Interviewer: What is the target, and where does the antibody meet it?

Designer: It is nitrogen regulatory protein P-II from Pseudomonadota, a signalling protein of bacterial nitrogen metabolism. The antibody Fv sits on a mostly helical surface and neighbouring loops, where small nonpolar side chains lie beside charged ones.

Interviewer: Here is the target sequence: MKEIKAFIHRNRVADVVHALRAAGFNNISVVDVKGMLKALDSREEQYSIEIGEKVIAEAKLELVCAADQVDLAVEVIRKNARTGRRHAGSIYVTGIDAAFPIDG

And here are the starting heavy and light chains: VH: QVQLQQSGPRLVRPSQTLSLTCAISGDSGKPLLVELSWIRQSPSRGLEWLGRTELLNKPINDYAVSVKSRITVNPDTSRNQFTLQLNSVTPEDTALYYCAREEYYRGREKNFYWGQGTLVTVSS VL: QSALTQPASVSGSPGQSITISCTGTSSDVEDFYYVSWYQQHPDKAPKVLLYDDSKRASGVSSRFSGSKSGNTASLTISGLQAEDQADYHCSSETDDGQWVFGGGTKLTVL

Predicted starting complex, target first:
């Protein structure tokens, strides 16, 4: 099992999520973030009173998938998160050591 | 190695539906993603993208704004082909129509294939 | 109106280098995603030369190179040859998913 984290421009979230679901990835979490990562184009930086620094409005997408599905998920995200700028985001893939369902 | 072969009528009357088929043959290298498109070309407007289908488990279709109300692109993976349907045609739809296939591979590698074109005339 | 502007024609002599421009109608490059370049000989379908601004398609000579700066992309053909005489098109995708082409450039090799 692998975890995929993608940091993308907030305006690309809907298209990325739609494409991931169309590809069969249905367990997706999205979190709005104020980014200070150099992965995104700095021309979109805005001052955040909350942080006291310049930030970019971005989203973090998280999903878990089988290892043989990682290449598809990554390419779906890369294709749909593009902005035509030098930097449009970052994708990180990590292994999962253990997973435990929360029975209810 | 992949070939696109187009078929369909060369003359369509105004107000009718233009239907074209693009058959895909040959060996593909097992791409991660496939995108199928229709593009047309006329002397007055040059190349004009009409629409595309991303071949995901549930295909995603996108259409050019200029034809969005009249167009359908349909994949048929079981017959290894895809179709264009353009409703309510006018003489302004007279053009050379191309189908195209874009294959996405690991490492950002892509392959591109175009059909040879079908000249469609819309005339009484 | 076309979102991408190309010169109508360009000419050069064998062995020279030429550059074809493709310019967005806005000074804001946010309107355009990566640029692709196509070569089209008479009575033939377009052939992809470059994609993602500068990446060569399989089998394309290294004489073809691409770049993008601001809202202008450029195709450069070095070592011009007679068979390079053709029409050249650029394309890009807008942020709403529209795929747009430039008006095309006719290259004449003298």
């Amino acid at each position: 099992m692998k975890e995929i984290k993608a940091f993308i421009h907030r305006n690309r979230v809907a298209d990325v999520v739609h494409a991931l679901r169309a590809a069969g990835f249905n367990n997706i979490s999205v979190v709005d973030v104020k980014g200070m990562l150099k992965a995104l184009d700095s021309r979109e930086e805005q001052y955040s009173i909350e942080i006291g620094e310049k930030v970019i409005a971005e989203a973090k997408l998280e999903l878990v998938c089988a290892a043989d599905q990682v290449d598809l998920a990554v390419e779906v995200i890369r294709k749909n998160a593009r902005t035509g700028r030098r930097h449009a985001g970052s994708i990180y893939v990590t292994g999962i050591d253990a997973a435990f369902p929360i029975d209810g | 190695q992949v070939q696109l072969q187009q078929s369909g009528p060369r003359l369509v009357r105004p107000s009718q539906t233009l239907s074209l088929t693009c058959a895909i043959s040959g060996d593909s290298g097992k791409p991660l993603l496939v995108e199928l498109s229709w593009i047309r070309q006329s002397p007055s407007r040059g190349l004009e993208w009409l629409g595309r289908t991303e071949l995901l488990n549930k295909p995603i279709n996108d259409y050019a704004v200029s034809v969005k109300s009249r167009i359908t692109v349909n994949p048929d993976t079981s017959r290894n082909q895809f179709t264009l349907q353009l409703n309510s045609v006018t003489p302004e739809d007279t053009a050379l129509y191309y189908c195209a296939r874009e294959e996405y591979y690991r490492g950002r590698e892509k392959n591109f294939y175009w059909g040879q074109g079908t000249l469609v005339t819309v005339s009484s | 109106q076309s979102a991408l502007t190309q010169p109508a024609s360009v000419s050069g002599s064998p062995g020279q280098s030429i550059t074809i421009s493709c310019t967005g109608t806005s000074s804001d490059v946010e309107d355009f995603y990566y640029v692709s370049w196509y070569q089209q000989h008479p009575d033939k379908a377009p052939k992809v030369l470059l994609y993602d601004d500068s990446k060569r398609a399989s089998g394309v000579s290294s004489r073809f190179s691409g770049s993008k700066s601001g809202n202008t992309a450029s195709l450069t053909i070095s070592g011009l040859q007679a068979e390079d005489q053709a029409d050249y098109h650029c394309s890009s995708e807008t942020d709403d998913g529209q795929w747009v082409f430039g008006g095309g450039t006719k290259l004449t090799v003298l």

How should I read the comparisons?

Designer: The structures and all changes in binding are computed predictions, not measurements. Each variant is made from and compared with the template, the best design so far. Residues are numbered sequentially along each chain, not by an antibody scheme.

Interviewer: What happens with heavy-chain E54W + heavy-chain Y104E + light-chain Y33Q?

Designer: The combination is predicted to be tolerated, with no gain, so the template stays. In CDR-H2, W54 still lies against target K79 but cannot keep the glutamate's salt bridge. In CDR-H3, E104 forms its own bridge to K79, though it sits near the like-charged target E75. In CDR-L1, Q33 only grazes the target loop where tyrosine rests on T83 and G84. With new light-chain salt bridges appearing elsewhere, gains and losses may cancel.

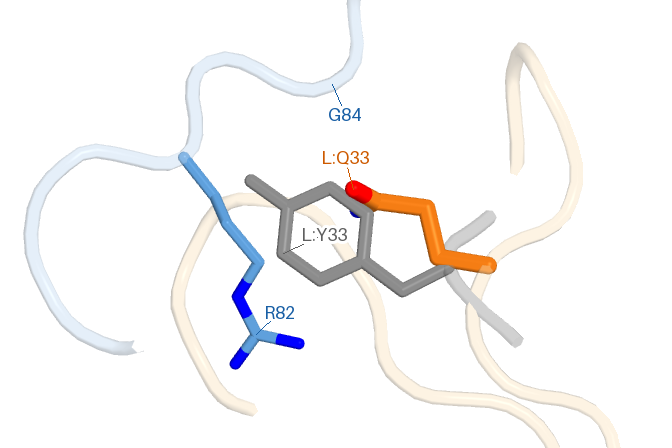
Light-chain Y33Q, with the old side chain in gray, the new one in orange, and target R82 and G84 in blue. Here and below, any dashes link polar atoms that lie close in one sampled model; the text counts only contacts that most of the models share.

Interviewer: And light-chain G97K, in CDR-L3?

Designer: That mutation is predicted to be advantageous, and it enters the template. Glycine makes no lasting contact with the target, whereas lysine reaches target D15, lies against it and forms a salt bridge. The likely benefit is that a long, positive side chain engages an acid that glycine cannot reach.

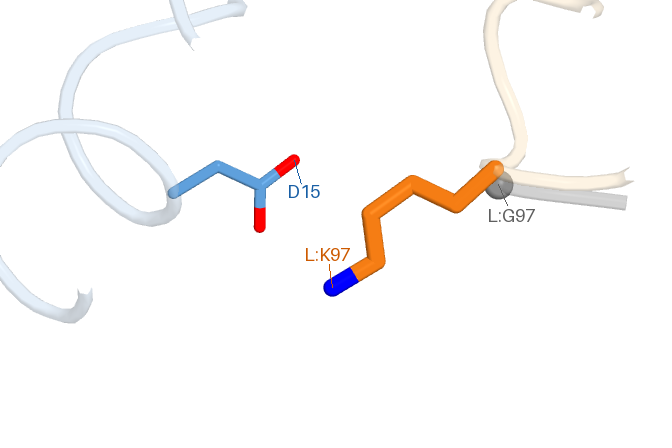
Light-chain G97K with target D15.

Interviewer: What about light-chain E30D, in CDR-L1?

Designer: It is predicted to be tolerated, and the template keeps E30. Glutamate forms a salt bridge with target R43 but also sits near target D41. The shorter aspartate simply touches R43, so it may give up an attraction and a repulsion together.

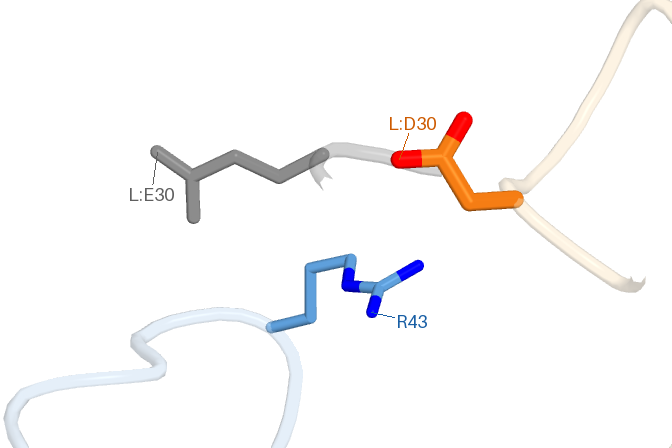
Light-chain E30D with target R43.

Interviewer: How does heavy-chain K110Q fare?

Designer: This CDR-H3 mutation is predicted to be neutral and is not kept. Lysine places a positive charge near target R82, while glutamine has no stable target contact. Removing that charge brings no evident gain, which suggests that any repulsion is weak.

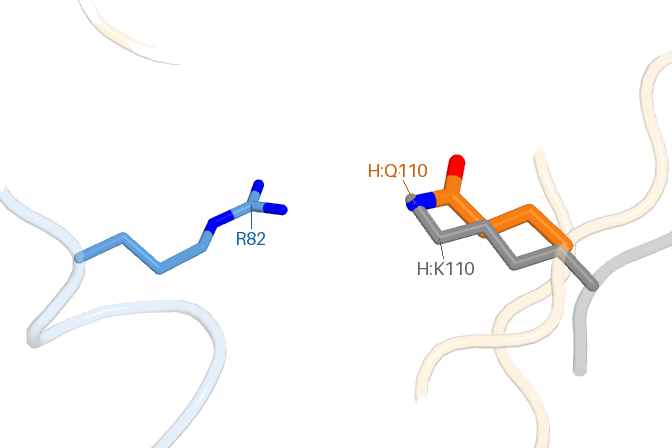
Heavy-chain K110Q with target R82.

Interviewer: And heavy-chain Y104Q, in the same loop?

Designer: It is predicted to be tolerated, leaving the template as it is. The tyrosine lies against target E75 and K79, and glutamine replaces that packing with a hydrogen bond to E75. An aromatic ring seems optional here when a polar contact can stand in.

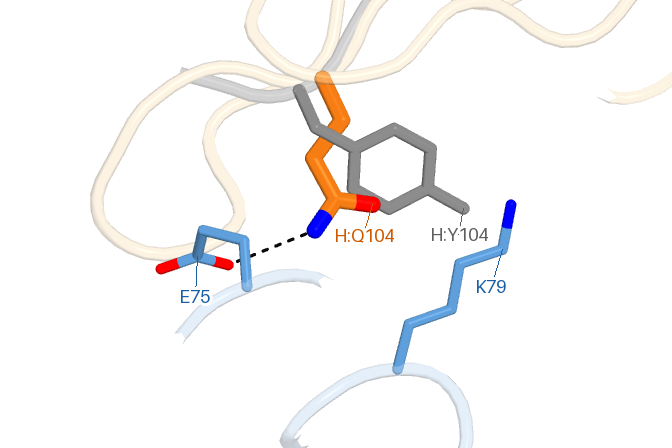
Heavy-chain Y104Q with target E75 and K79.

Interviewer: What comes of heavy-chain L32T + light-chain D28L?

Designer: The pair is predicted to be damaging and is set aside. In CDR-H1, leucine touches target D71, while threonine touches L72 and E75 as well, so more contacts need not mean a better design. In CDR-L1, D28 brushes target R43 and leucine does not, and the salt bridge from light-chain E30 to R43 also disappears. Weaker attraction around R43 could be the cost, but the two mutations are not tested apart.

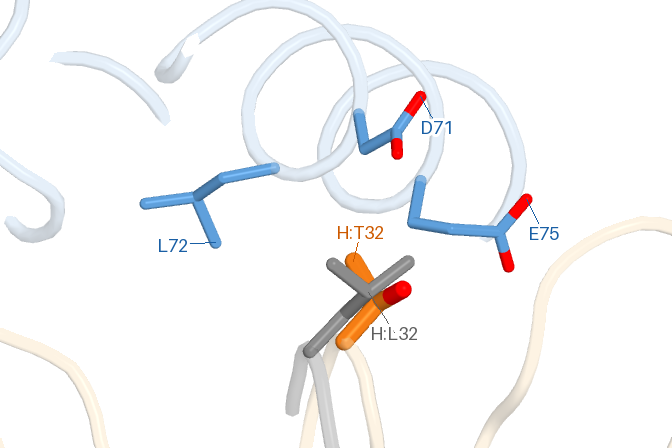
Heavy-chain L32T with target D71, L72 and E75.

Interviewer: How about heavy-chain I60L + heavy-chain R106A + light-chain Y34F?

Designer: Together they are predicted to be tolerated, and none is carried forward. In CDR-H2, leucine covers target H18, A19 and A22 just as isoleucine does. In CDR-L1, phenylalanine keeps the tyrosine's contact with target R82. Alanine in CDR-H3 loses both the packing and the salt bridge with target D71, which suggests that this bridge is dispensable.

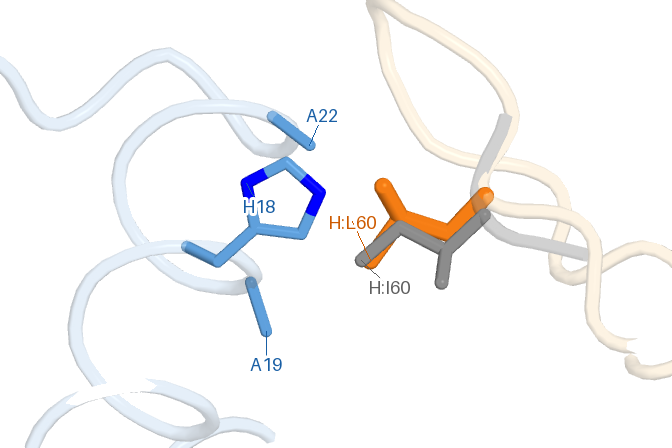
Heavy-chain I60L with target H18, A19 and A22.

Interviewer: What does heavy-chain L33I + N57Q do?

Designer: This variant is predicted to be advantageous and becomes the template. In CDR-H1, isoleucine stays against target E75 and V76 but leaves L72. In CDR-H2, glutamine keeps the backbone-to-backbone hydrogen bond with target A22 and the packing against A23, while losing the asparagine's hydrogen bond to the A23 backbone.

Elsewhere, heavy-chain R52 is no longer close to target K79, which may ease repulsion, and light-chain E30 loses its bridge to target R43. These contacts do not clearly explain the gain, and neither mutation can take the credit alone.

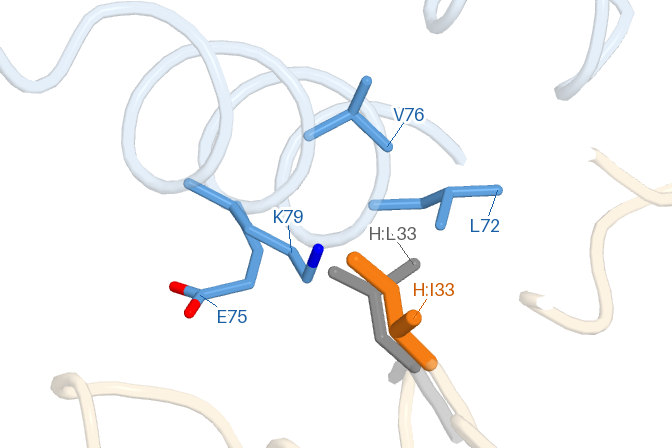
Heavy-chain L33I with target L72, E75, V76 and K79.

Interviewer: And heavy-chain L56I, in CDR-H2?

Designer: It is predicted to be damaging, so leucine stays. Both side chains rest on target A22 and A23, and the contacts offer no explanation. One possibility is that isoleucine, which branches closer to the backbone, fits less comfortably against these small alanines.

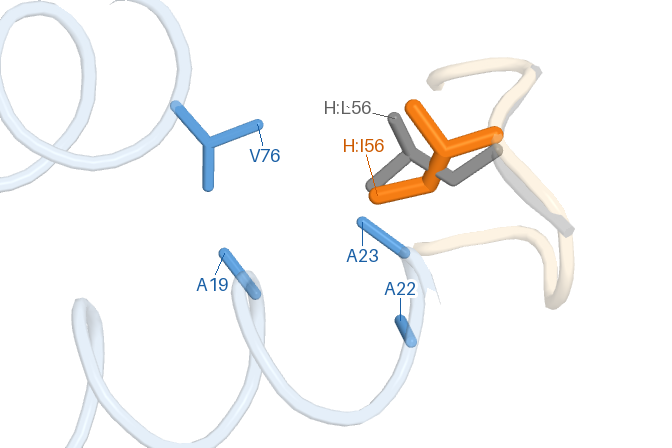
Heavy-chain L56I with target A19, A22, A23 and V76.

Interviewer: What is the result for light-chain D95S?

Designer: Serine is predicted to be tolerated, with no change of template. This CDR-L3 aspartate only skims target R12 and D15, and serine skims R12 alone. The position is probably too peripheral for its charge to matter much.

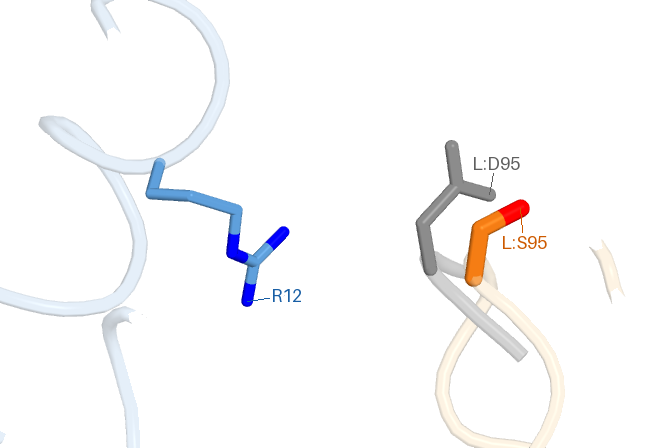
Light-chain D95S with target R12.

Interviewer: What about heavy-chain L56I + light-chain Y33N?

Designer: That combination is predicted to be damaging and is dropped. I56 again touches target A22 and A23, while the small asparagine scarcely reaches target T83 and G84, where tyrosine sits snugly. Since L56I is unfavorable by itself, it could account for the result without any harm from Y33N.

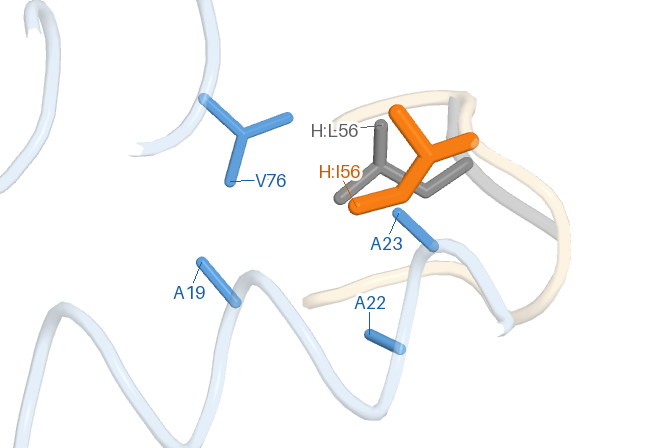
Heavy-chain L56I in the paired variant, with target A19, A22, A23 and V76.

Interviewer: And light-chain Y33W?

Designer: Tryptophan is predicted to be tolerated but is not adopted. It lies against target T83 and G84 as tyrosine does. There appears to be room for a larger ring, with no reward for the added surface.

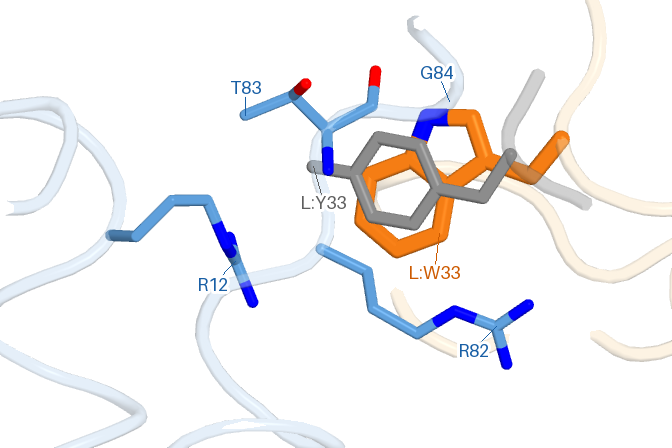
Light-chain Y33W with target R12, R82, T83 and G84.

Interviewer: How does heavy-chain R108G + light-chain Y33F + light-chain Y34L compare?

Designer: It is predicted to be advantageous, and all three mutations join the template. In CDR-H3, R108 presses against target R78, placing its positive charge near both R78 and R82. With glycine there, the backbone hydrogen-bonds to target E75, and the backbone of neighbouring heavy-chain G107 bonds to R78.

On the light chain, F33 has only a faint hold on target T83 and G84. L34 keeps the packing against target R82 and G84 but loses the tyrosine's hydrogen bond to the R85 backbone. Less repulsion and a closer approach by CDR-H3 are plausible reasons for the gain, although no variant isolates R108G.

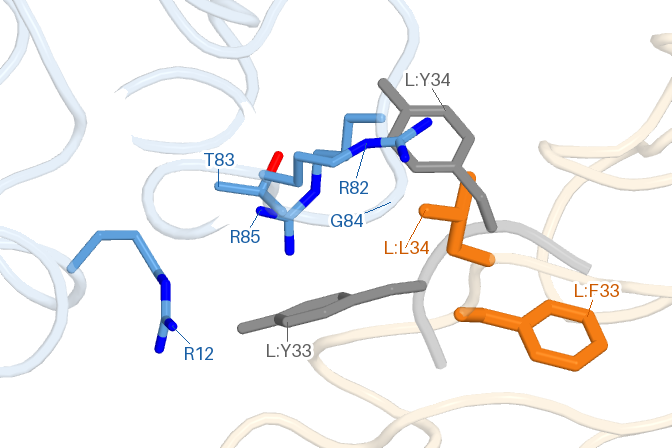
Light-chain Y34L and Y33F with target R12, R82, T83, G84 and R85.

Interviewer: What happens with heavy-chain L32N + heavy-chain R106K + light-chain D31I?

Designer: The set is predicted to be damaging, so the template stands. N32 keeps the leucine's contacts with target D71 and E75, K106 keeps the salt bridge to D71, and neither residue at light-chain position 31 has a steady partner. The visible loss is the bond from heavy-chain G107 to target R78. Both variants that make heavy-chain L32 polar fare worse, hinting at a preference for a nonpolar side chain, but both carry other mutations.

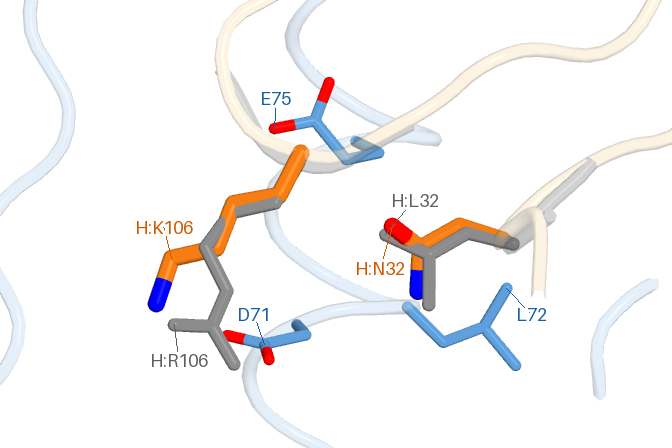
Heavy-chain L32N and R106K with target D71, L72 and E75.

Interviewer: And heavy-chain R106P?

Designer: Proline is predicted to be tolerated, though arginine remains in the template. The salt bridge to target D71 gives way to a glancing touch, and light-chain E30 gains a backbone hydrogen bond to target R85. As with alanine, the D71 bridge looks optional. The bond from heavy-chain G107 to target R78 vanishes here too, so its loss alone is unlikely to explain the previous variant.

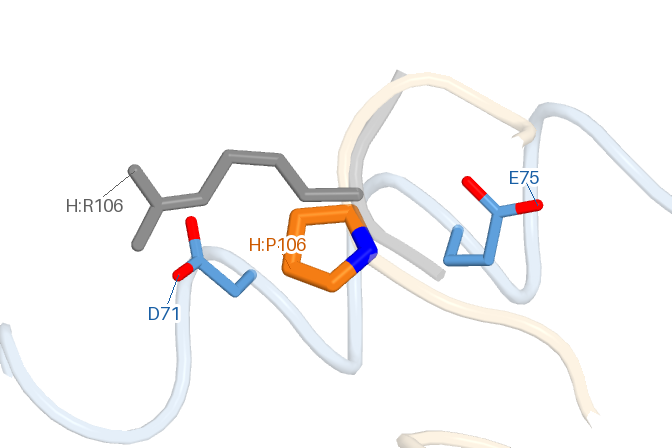
Heavy-chain R106P with target D71 and E75.

Interviewer: What about heavy-chain E54L + light-chain L34Y?

Designer: The pair is predicted to be neutral and is not carried forward. L54 stays against target K79 without the salt bridge, while heavy-chain Y104 gains a hydrogen bond to that lysine. The restored light-chain tyrosine keeps the contacts with target R82 and G84, adds T83, and hydrogen-bonds to the backbone of T83 and G84. These additions may offset the lost bridge.

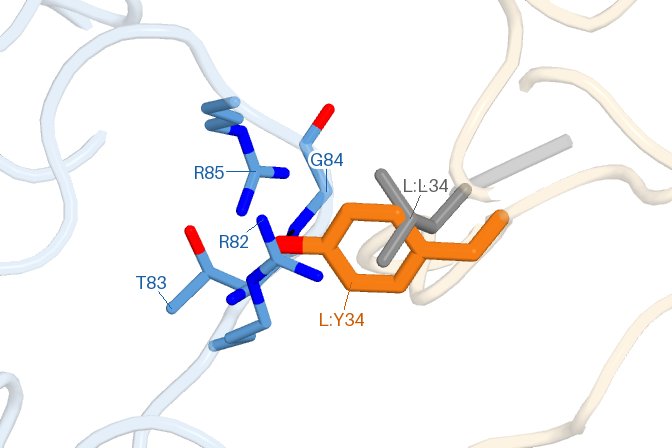
Light-chain L34Y with target R82, T83, G84 and R85.

Interviewer: How does heavy-chain E35F + Y105F fare?

Designer: It is predicted to be severely damaging and is rejected. In CDR-H1, E35 forms a salt bridge with target K79, whereas phenylalanine merely lies against it. K79 also loses its bridge to heavy-chain E54 and its contact with heavy-chain I33, and now has the positive heavy-chain R52 nearby. In CDR-H3, either ring at position 105 only grazes target E75. The likeliest cause is a lysine stripped of both acidic partners, though E35F is not tested alone.

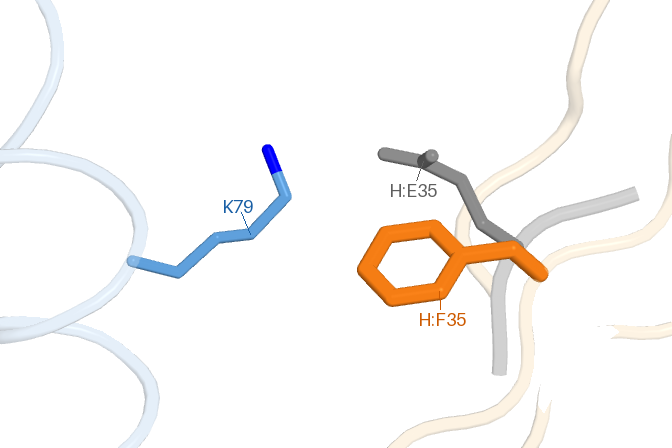
Heavy-chain E35F with target K79.

Interviewer: Which design is best overall?

Designer: It is the template carrying heavy-chain L33I + N57Q + R108G and light-chain Y33F + Y34L + G97K. Its predicted binding is far better than that of the start, with moderate confidence in the modelled interface.

Its sequences are: VH: QVQLQQSGPRLVRPSQTLSLTCAISGDSGKPLIVELSWIRQSPSRGLEWLGRTELLQKPINDYAVSVKSRITVNPDTSRNQFTLQLNSVTPEDTALYYCAREEYYRGGEKNFYWGQGTLVTVSS VL: QSALTQPASVSGSPGQSITISCTGTSSDVEDFFLVSWYQQHPDKAPKVLLYDDSKRASGVSSRFSGSKSGNTASLTISGLQAEDQADYHCSSETDDKQWVFGGGTKLTVL

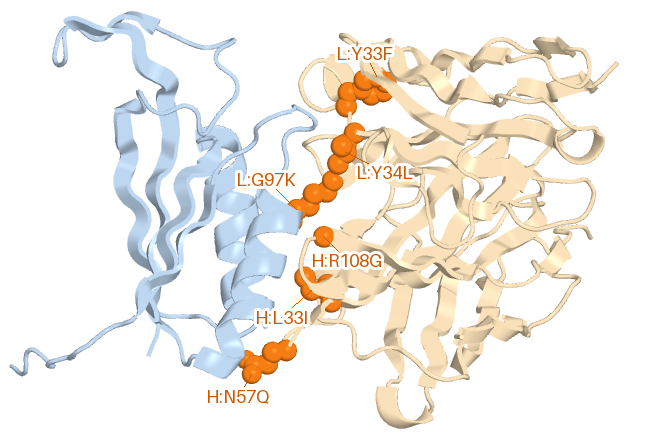
The whole final complex, with the target in pale blue, the antibody in pale orange, and side chains that differ from the start as orange spheres.

Interviewer: So what does this target want from a binder?

Designer: The predictions favor an acidic partner for target K79. Heavy-chain E35 and E54 both serve, and E54 can be replaced in variants that offer K79 another polar contact. Beside them, nonpolar heavy-chain L32 and I33 cover target D71, E75 and V76. On the patch around target A19, A22 and A23, the predictions favor leucine at heavy-chain position 56 and accept isoleucine or leucine at 60, while the backbones of heavy-chain Q57 and K58 bond to A22.

They also favor lysine at light-chain position 97, which still touches target D15 in the final model, though without its earlier salt bridge. Near target R78 and R82, the best design offers the backbone of heavy-chain G107 and the acid of light-chain D52, with a flexible glycine at heavy-chain 108. Heavy-chain positions 104, 106 and 110 and light-chain position 33 appear permissive.

What they disfavor is isoleucine at heavy-chain 56, possibly a polar residue at heavy-chain 32 or arginine at heavy-chain 108, and above all a variant that leaves target K79 without a countercharge.